The binder covered a mostly helical face of the target, a type II toxin-antitoxin system RelE/ParE family toxin from Sphingomonas, along with an adjoining strand near the N-terminus. This surface mixed acidic side chains with arginines and patches of nonpolar and aromatic residues.

The target sequence: MAEYRLTPRAQRDLDGVFDYTVARWGVAQAMRYTDFIEAACADAAEAPQQAQGCANIRPGYRRRSVEQHVVYFRPTSYGIAVIRILHQRMDATRHL

The starting antibody Fv: VH: QVQLVQSGAEVKKPGSSVKVSCKASGYSITIHLIHWVRQAPGQGLEWIGYISAVEEDTEYNQKFKDKATITADESTNTAYMELSSLRSEDTAVYYCARLSTRAPYWGQGTLVTVSS VL: DIQMTQSPSTLSASVGDRVTITCSASSSIEFLHWYQQKPGKAPKLLIYTADTLQSGVPARFSGSGSGTEFTLTISSLQPDDFATYYCHQSDNDPQTFGQGTKVEVK

A model of the two together, with the target as the first chain:
Amino acid sequence: MAEYRLTPRAQRDLDGVFDYTVARWGVAQAMRYTDFIEAACADAAEAPQQAQGCANIRPGYRRRSVEQHVVYFRPTSYGIAVIRILHQRMDATRHL
Amino acid sequence: QVQLVQSGAEVKKPGSSVKVSCKASGYSITIHLIHWVRQAPGQGLEWIGYISAVEEDTEYNQKFKDKATITADESTNTAYMELSSLRSEDTAVYYCARLSTRAPYWGQGTLVTVSS
Amino acid sequence: DIQMTQSPSTLSASVGDRVTITCSASSSIEFLHWYQQKPGKAPKLLIYTADTLQSGVPARFSGSGSGTEFTLTISSLQPDDFATYYCHQSDNDPQTFGQGTKVEVK
Repeated sequence: MAEYRLTPRAQRDLDGVFDYTVARWGVAQAMRYTDFIEAACADAAEAPQQAQGCANIRPGYRRRSVEQHVVYFRPTSYGIAVIRILHQRMDATRHL
Repeated sequence: QVQLVQSGAEVKKPGSSVKVSCKASGYSITIHLIHWVRQAPGQGLEWIGYISAVEEDTEYNQKFKDKATITADESTNTAYMELSSLRSEDTAVYYCARLSTRAPYWGQGTLVTVSS
Repeated sequence: DIQMTQSPSTLSASVGDRVTITCSASSSIEFLHWYQQKPGKAPKLLIYTADTLQSGVPARFSGSGSGTEFTLTISSLQPDDFATYYCHQSDNDPQTFGQGTKVEVK
């Protein structure tokens, strides 16, 4: 079964998304929202090459939009490595 | 349902080493990090570091870089921390933990006592 | 590295007292958390993101603050609240804890 694995930076991104969402919309929304993000990671791991490429950011990276965030990852032998989880309004070239 | 179960207490002589285990259940250590934190008797909490299954990278607090070696066994879902060249000041409780506000879980702690 | 400084280091109090603990960060942080620890036990998360109570934590606990200054308050101290309290930042690696505040019976 294909896996996703979070880099330390992606783990920090996910924790930050949770904490930020709690502060704005409460615990229940934060749980549901971060569950959506992790579900999208699992889904991307099953078919990594179907995700959109990241032209002009990093060779070999791909991306998947989830709500207000974008999951940046690279395909691996086990599935995917999640590199960053950034808000859709952030400039990925400055944060990758 | 998530549990972190650590190996039992150890009594060691100066100059020896010890390896503490932390077995995770209910989640995969390859997806989410295990951190190591220590607490010397009567003292506060100190972050030691973690290992990433993605790049097999470790991150250490500089204070512990030459003391601690963090490893993981993905097949048993178990993290390890080895302390080398033990000295009396290494006497402490060592915790493994998932440091996440969404899913905070701590191991029960492993007391390592270093005495002659 | 972001240094976390708690005040006071030790506090003597009686049941029913209002207890206030402060935590200062060496630079501005967004994600500040409070832990309670009793002897022989692992730390327990009480409050996260400055002011949000963890599930199952009594309403007598509250948190406030932002930027570099944060406060944990226990409105009416109970016997179960004699413990050591730590602030913790998760904005940056290395993650860091305050040195702790021991709340002990007077």

Binder residues carry H: or L: for the heavy or light chain, and target residues have no prefix. Numbering runs sequentially along each chain and follows no antibody scheme. All structures and changes in binding described here came from computation, not experiment.

## Candidate 1: L:Phe31→Tyr

L:Phe31→Tyr, in CDR-L1, was predicted to be advantageous. The phenylalanine had rested against Gly16 and Asp19 on a target helix, and the tyrosine only grazed them. Elsewhere, H:Ile31 gained packing against Leu6, while L:Tyr48 and L:Thr52 lost theirs against Val22. A hydroxyl may suit this fairly polar spot, but the contacts offered no clear explanation for the gain. This candidate became the working design.

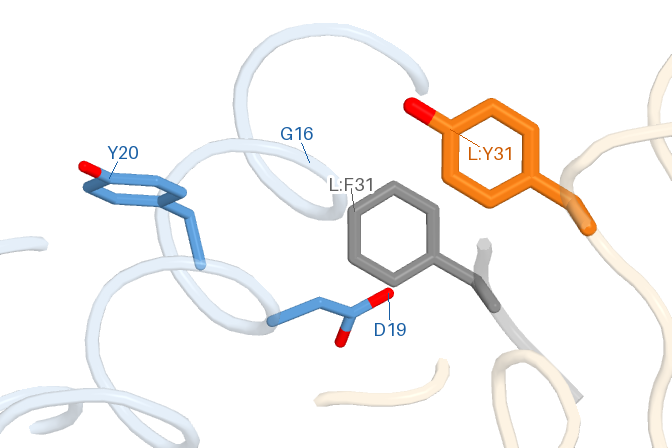
L:Phe31→Tyr beside Gly16, Asp19 and Tyr20, with the old side chain in gray, the new one in orange and target residues in blue. In every panel, a dashed line is a polar contact in that particular model; the discussion ignores those that don't recur across predictions.

## Candidate 2: H:Ser100→Asn

With H:Ser100→Asn in CDR-H3, predicted affinity decreased. The serine had formed a hydrogen bond with Asp15, whereas the asparagine in this model merely brushed Gln11 and Asp15. An amide can donate to a carboxylate too, but it did not do so here, and the missing bond was the likely cost. The serine stayed.

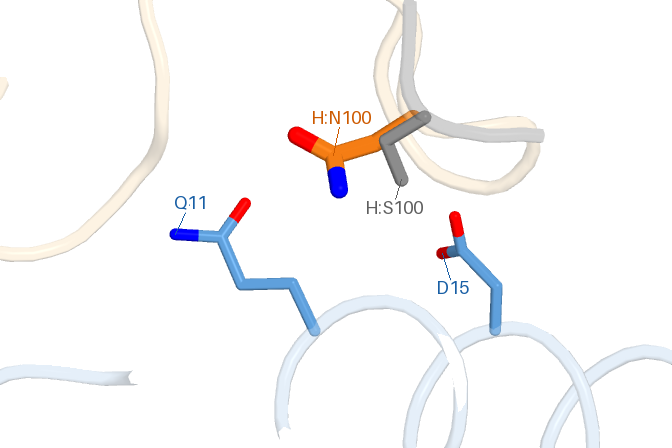
H:Ser100→Asn with the target's Gln11 and Asp15.

## Candidate 3: H:His32→Phe

H:His32→Phe, in CDR-H1, underperformed the working design in silico by a wide margin. The histidine had been hydrogen bonded to Glu38, a bond that a phenyl ring cannot make. In this model the new ring packed against Gln11 alone, apparently too little to pay for the lost polar contact. The mutation was not kept.

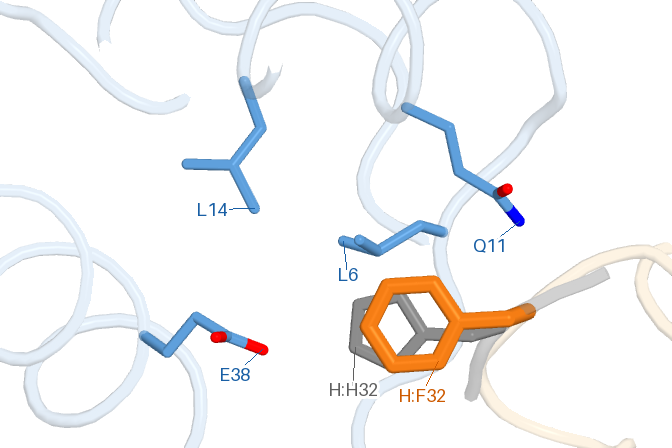
H:His32→Phe among Leu6, Gln11, Leu14 and Glu38.

## Candidate 4: H:His32→Met

The predicted effect of H:His32→Met was strongly negative. The hydrogen bond to Glu38 disappeared again, and the flexible methionine made only glancing contact with Gln11. It seemed to give up the polar interaction without any substantial packing in return, so the working design was unchanged.

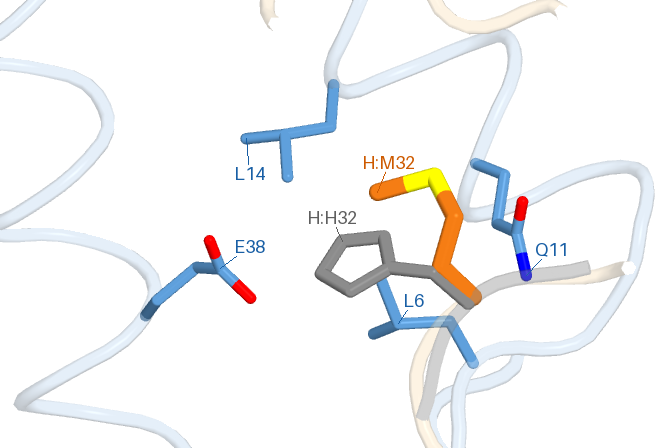
H:His32→Met with Leu6, Gln11, Leu14 and Glu38 around it.

## Candidate 5: H:Arg102→Gly

H:Arg102→Gly, in CDR-H3, was predicted to be severely damaging. The arginine had packed against Phe18 and Thr34, hydrogen bonded to Thr34 and formed salt bridges with Asp35 and Glu38. Its long aliphatic stem and charged tip were well matched to an aromatic patch next to an acidic one. Glycine offers neither and also loosens a loop, which probably explained why the complex could no longer be modelled reliably. The arginine was retained.

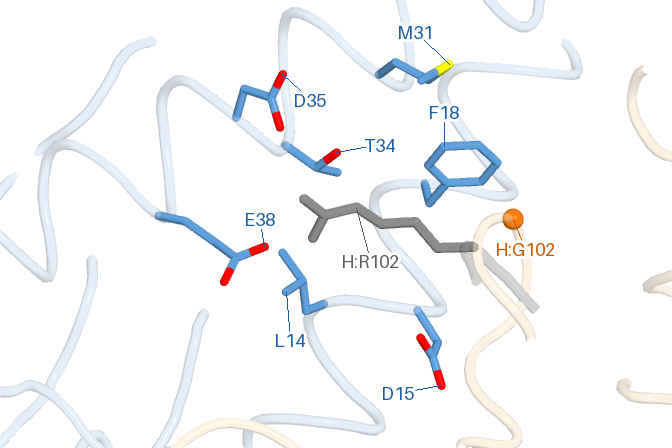
H:Arg102→Gly with nearby target residues, including Phe18, Thr34, Asp35 and Glu38.

## Candidate 6: H:Ile31→Tyr

Predicted affinity fell sharply with H:Ile31→Tyr in CDR-H1. The isoleucine had packed against Tyr4 and Leu6 on the target's N-terminal strand, while its backbone hydrogen bonded to the backbone of Leu6 and to Gln11. With tyrosine, no dependable binding arrangement emerged. A plausible reading was that the long ring did not fit where the two main chains came so close. The mutation was dropped.

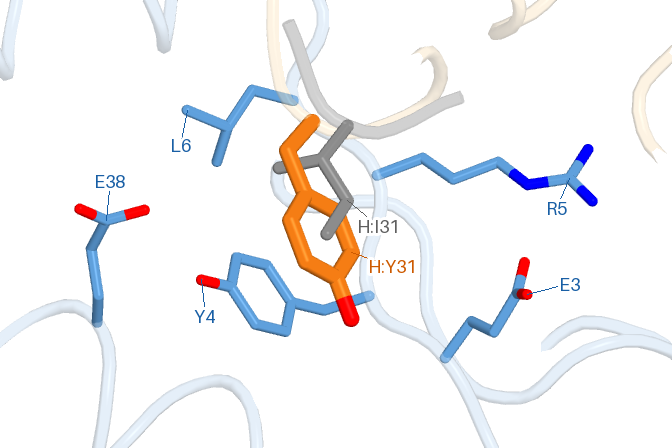
H:Ile31→Tyr beside Glu3, Tyr4, Arg5, Leu6 and Glu38.

## Candidate 7: H:Ile31→Met

H:Ile31→Met underperformed in silico. Methionine kept the packing against Tyr4 and the backbone hydrogen bond to Gln11, but lost both the packing and the main-chain bond with Leu6. Next door, H:His32 lost its hydrogen bond to Glu38. Together with the tyrosine result, this suggested that hydrophobicity was not enough, and that isoleucine's compact, branched shape helped seat the loop against the strand. Isoleucine remained in place.

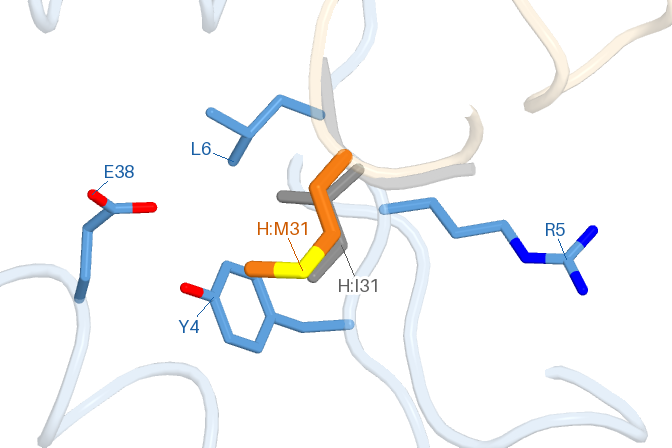
H:Ile31→Met with Tyr4, Arg5, Leu6 and Glu38.

## Candidate 8: L:Thr49→Asp

For L:Thr49→Asp in CDR-L2, the predicted effect was heavily negative. The threonine had hydrogen bonded to Asp19, and the mutant could not be placed on the target with any confidence. Replacing a hydroxyl donor with a carboxylate would set two negative charges side by side, so repulsion was the likely cause. The working design kept its threonine.

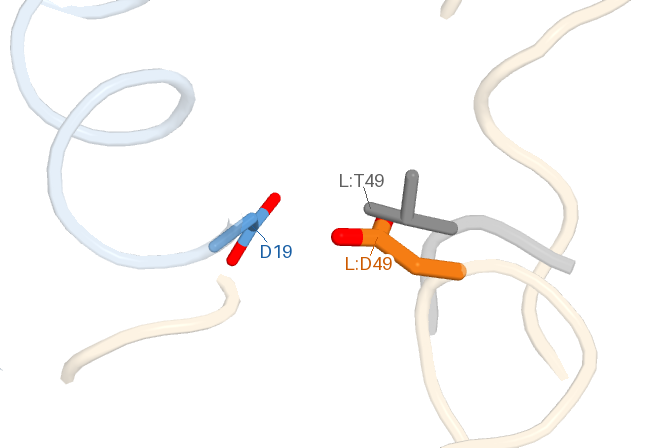
L:Thr49→Asp next to the target's Asp19.

## Candidate 9: H:Ala53→Leu

H:Ala53→Leu, in CDR-H2, outperformed the working design in silico. The alanine had packed against Arg5 and made a backbone hydrogen bond to it. Leucine kept the bond but not the packing, and neighbouring H:Val54 gained a backbone hydrogen bond to Tyr78 in a target loop. Since the larger side chain added no target contact of its own, the benefit may have come indirectly, through the way CDR-H2 sat. The mutation was carried forward alongside L:Tyr31.

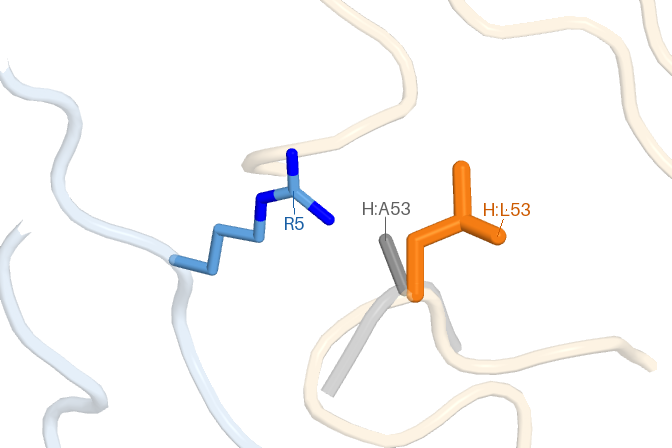
H:Ala53→Leu beside the target's Arg5.

## Candidate 10: H:Ser100→Tyr

H:Ser100→Tyr was predicted to be damaging. The ring packed against Leu14 and Asp15, but the serine's hydrogen bond to Asp15 was gone. H:Arg102 also shifted, gaining packing against Met31 and a hydrogen bond to its backbone while losing its packing against Thr34 and its salt bridge with Glu38. The added bulk seemed a poor trade for the lost bond and the disturbed arginine, and it was not adopted.

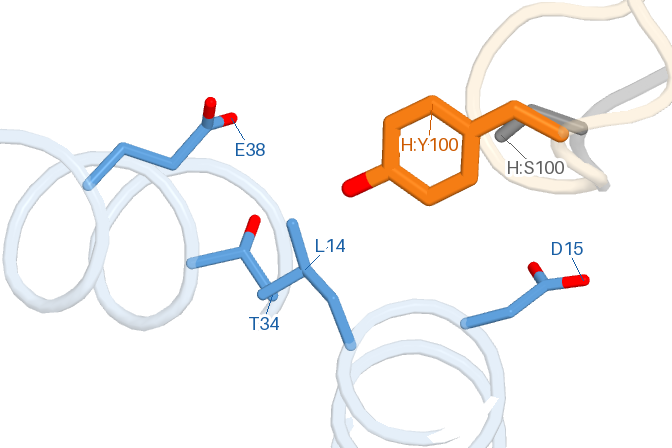
H:Ser100→Tyr with Leu14, Asp15, Thr34 and Glu38.

## Candidate 11: L:Tyr48→Ser

L:Tyr48→Ser, a framework mutation just before CDR-L2, was predicted to be tolerated, with essentially no change. The tyrosine's packing against Phe18 and Asp19 gave way to a hydrogen bond from the serine to Asp19. Meanwhile L:Thr49 gained packing against Asp19, and L:Thr52 against Val22. These new contacts appeared to offset the loss of the ring, but with no net gain the tyrosine stayed.

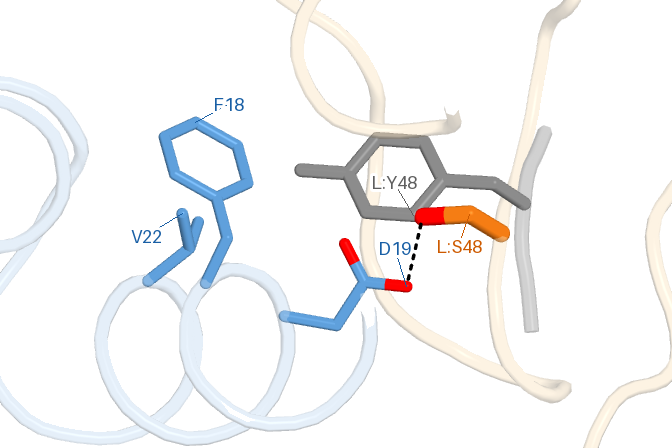
L:Tyr48→Ser near Phe18, Asp19 and Val22.

## Candidate 12: L:Asp93→Ser

L:Asp93→Ser, in CDR-L3, brought a large decrease in predicted affinity. The aspartate had made only marginal contact with Arg12 in the working design, and the serine had no consistent contact with the target. Arg12 instead gained packing from L:Tyr31 and a hydrogen bond from the backbone of L:Ser90. These changes did not account for so large a penalty. The aspartate had formed a salt bridge with Arg12 in the starting model, however, so its charge may have mattered even without close contact. It was retained.

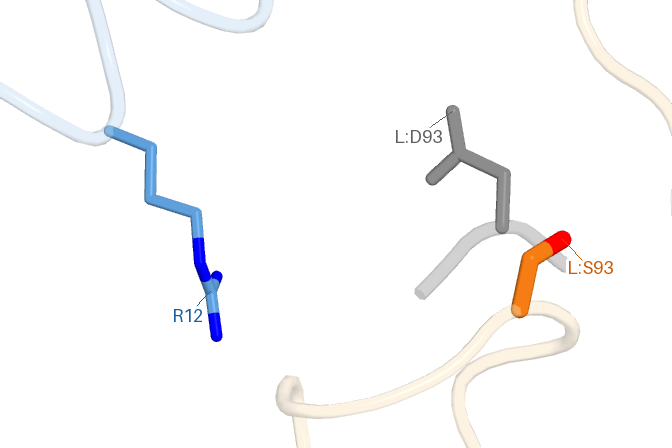
L:Asp93→Ser with the target's Arg12.

## Candidate 13: H:His32→Phe

H:His32→Phe, now made in the design carrying H:Leu53, was predicted to be advantageous. The hydrogen bond to Glu38 was lost as before, but this time the ring packed against Leu6, Gln11, Leu14 and Glu38, and H:Thr101 gained packing against Asp19. Nestled against the leucines, the ring apparently buried enough nonpolar surface to outweigh that bond.

The only sequence difference from candidate 3 was H:Leu53, which may have changed how the heavy chain settled on the target, although the contacts did not reveal how. A mutation's predicted value could evidently reverse with its background. This candidate became the working design.

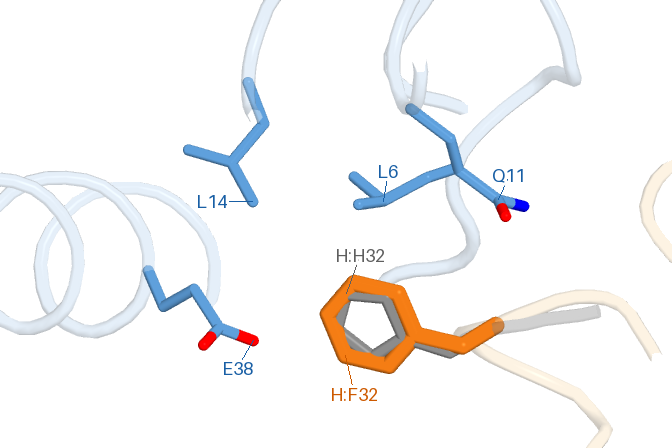
H:His32→Phe in the H:Leu53 background, with Leu6, Gln11, Leu14 and Glu38.

## Candidate 14: H:Thr101→His

Predicted affinity was about the same after H:Thr101→His in CDR-H3. Like the threonine, the histidine packed against Asp19 and hydrogen bonded to it, and it added packing and a backbone hydrogen bond with Asp15. However, H:Ser100 lost its own bond to Asp15. H:Arg102 gave up its Thr34 packing and Glu38 salt bridge while gaining a hydrogen bond to the backbone of Met31. Gains and losses along the loop seemed to cancel, and the threonine was kept.

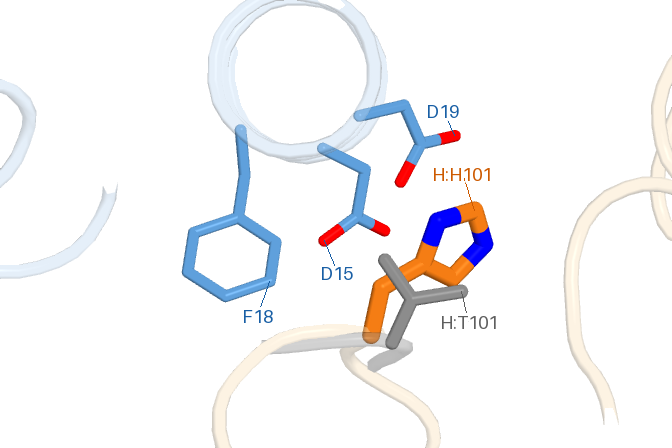
H:Thr101→His beside Asp15, Phe18 and Asp19.

## Candidate 15: L:Tyr31→Phe

The reversion L:Tyr31→Phe underperformed in silico. In the working design the tyrosine packed against Gly16, whose lack of a side chain lets a ring lie close to the helix, whereas the phenylalanine hardly reached it. The result agreed with candidate 1 in favoring tyrosine, though no hydrogen bond from the hydroxyl to the target appeared to explain the preference. Tyrosine stayed.

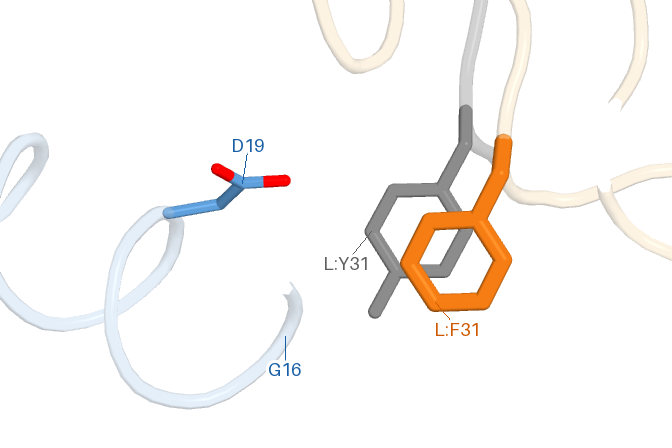
L:Tyr31→Phe with Gly16 and Asp19.

## Candidate 16: H:Ser100→Asn

On the current working design, the predicted effect of H:Ser100→Asn was neutral. Unlike in candidate 2, the asparagine preserved the hydrogen bond to Asp15 and also packed against it, while H:Arg102 lost its packing against Thr34. Across the substitutions at this position, the outcome seemed to track whether the bond to Asp15 survived. With nothing gained, the serine remained.

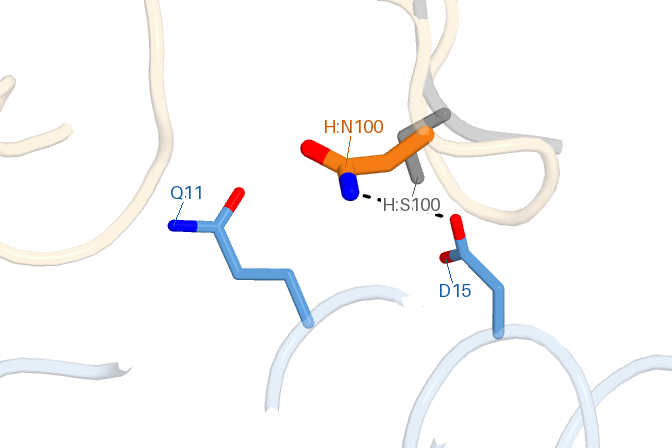
H:Ser100→Asn in the later background, with Gln11 and Asp15.

## The final design

The best design overall was candidate 13, which combined L:Phe31→Tyr, H:Ala53→Leu and H:His32→Phe. It far outperformed the starting antibody in silico, and its interface was predicted with confidence.

The final sequence: VH: QVQLVQSGAEVKKPGSSVKVSCKASGYSITIFLIHWVRQAPGQGLEWIGYISLVEEDTEYNQKFKDKATITADESTNTAYMELSSLRSEDTAVYYCARLSTRAPYWGQGTLVTVSS VL: DIQMTQSPSTLSASVGDRVTITCSASSSIEYLHWYQQKPGKAPKLLIYTADTLQSGVPARFSGSGSGTEFTLTISSLQPDDFATYYCHQSDNDPQTFGQGTKVEVK

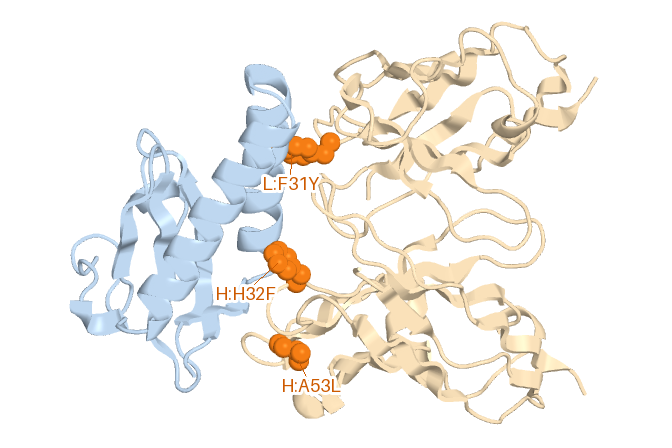
The whole final complex, with the target in pale blue, the binder in pale orange and the side chains that differ from the start as orange spheres.

## What the target wanted from a binder

On the acidic helices, the predictions favored positive charge and hydrogen bond donors. H:Arg102 lay against Phe18 and Thr34 and paired with Asp35 and Glu38. Asp15 was best served by a small donor at H:100, serine or, in the later background, asparagine. Asp19 accepted bonds from L:Thr49 and from threonine or histidine at H:101. The basic residues called for the opposite charge: L:Asp93 formed a salt bridge with Arg12 in the final model, as did H:Glu55 with Arg74 and H:Glu74 with Arg5, though neither glutamate was tested by mutation.

Around the N-terminal strand, the predictions favored well-fitted nonpolar side chains. These were the branched H:Ile31 against Tyr4 and Leu6, leucine at H:53, and H:Phe32 against Leu6 and Leu14, the last only with H:Leu53 present. Near Gly16, tyrosine was preferred to phenylalanine at L:31, while L:48 accepted either tyrosine or serine.

The predictions argued against removing the charged side chains of H:Arg102 or L:Asp93, placing a carboxylate at L:49 beside Asp19, and putting longer side chains at H:31 or a bulky ring at H:100. They also disfavored giving up the hydrogen bond from H:32 to Glu38 unless close packing took its place.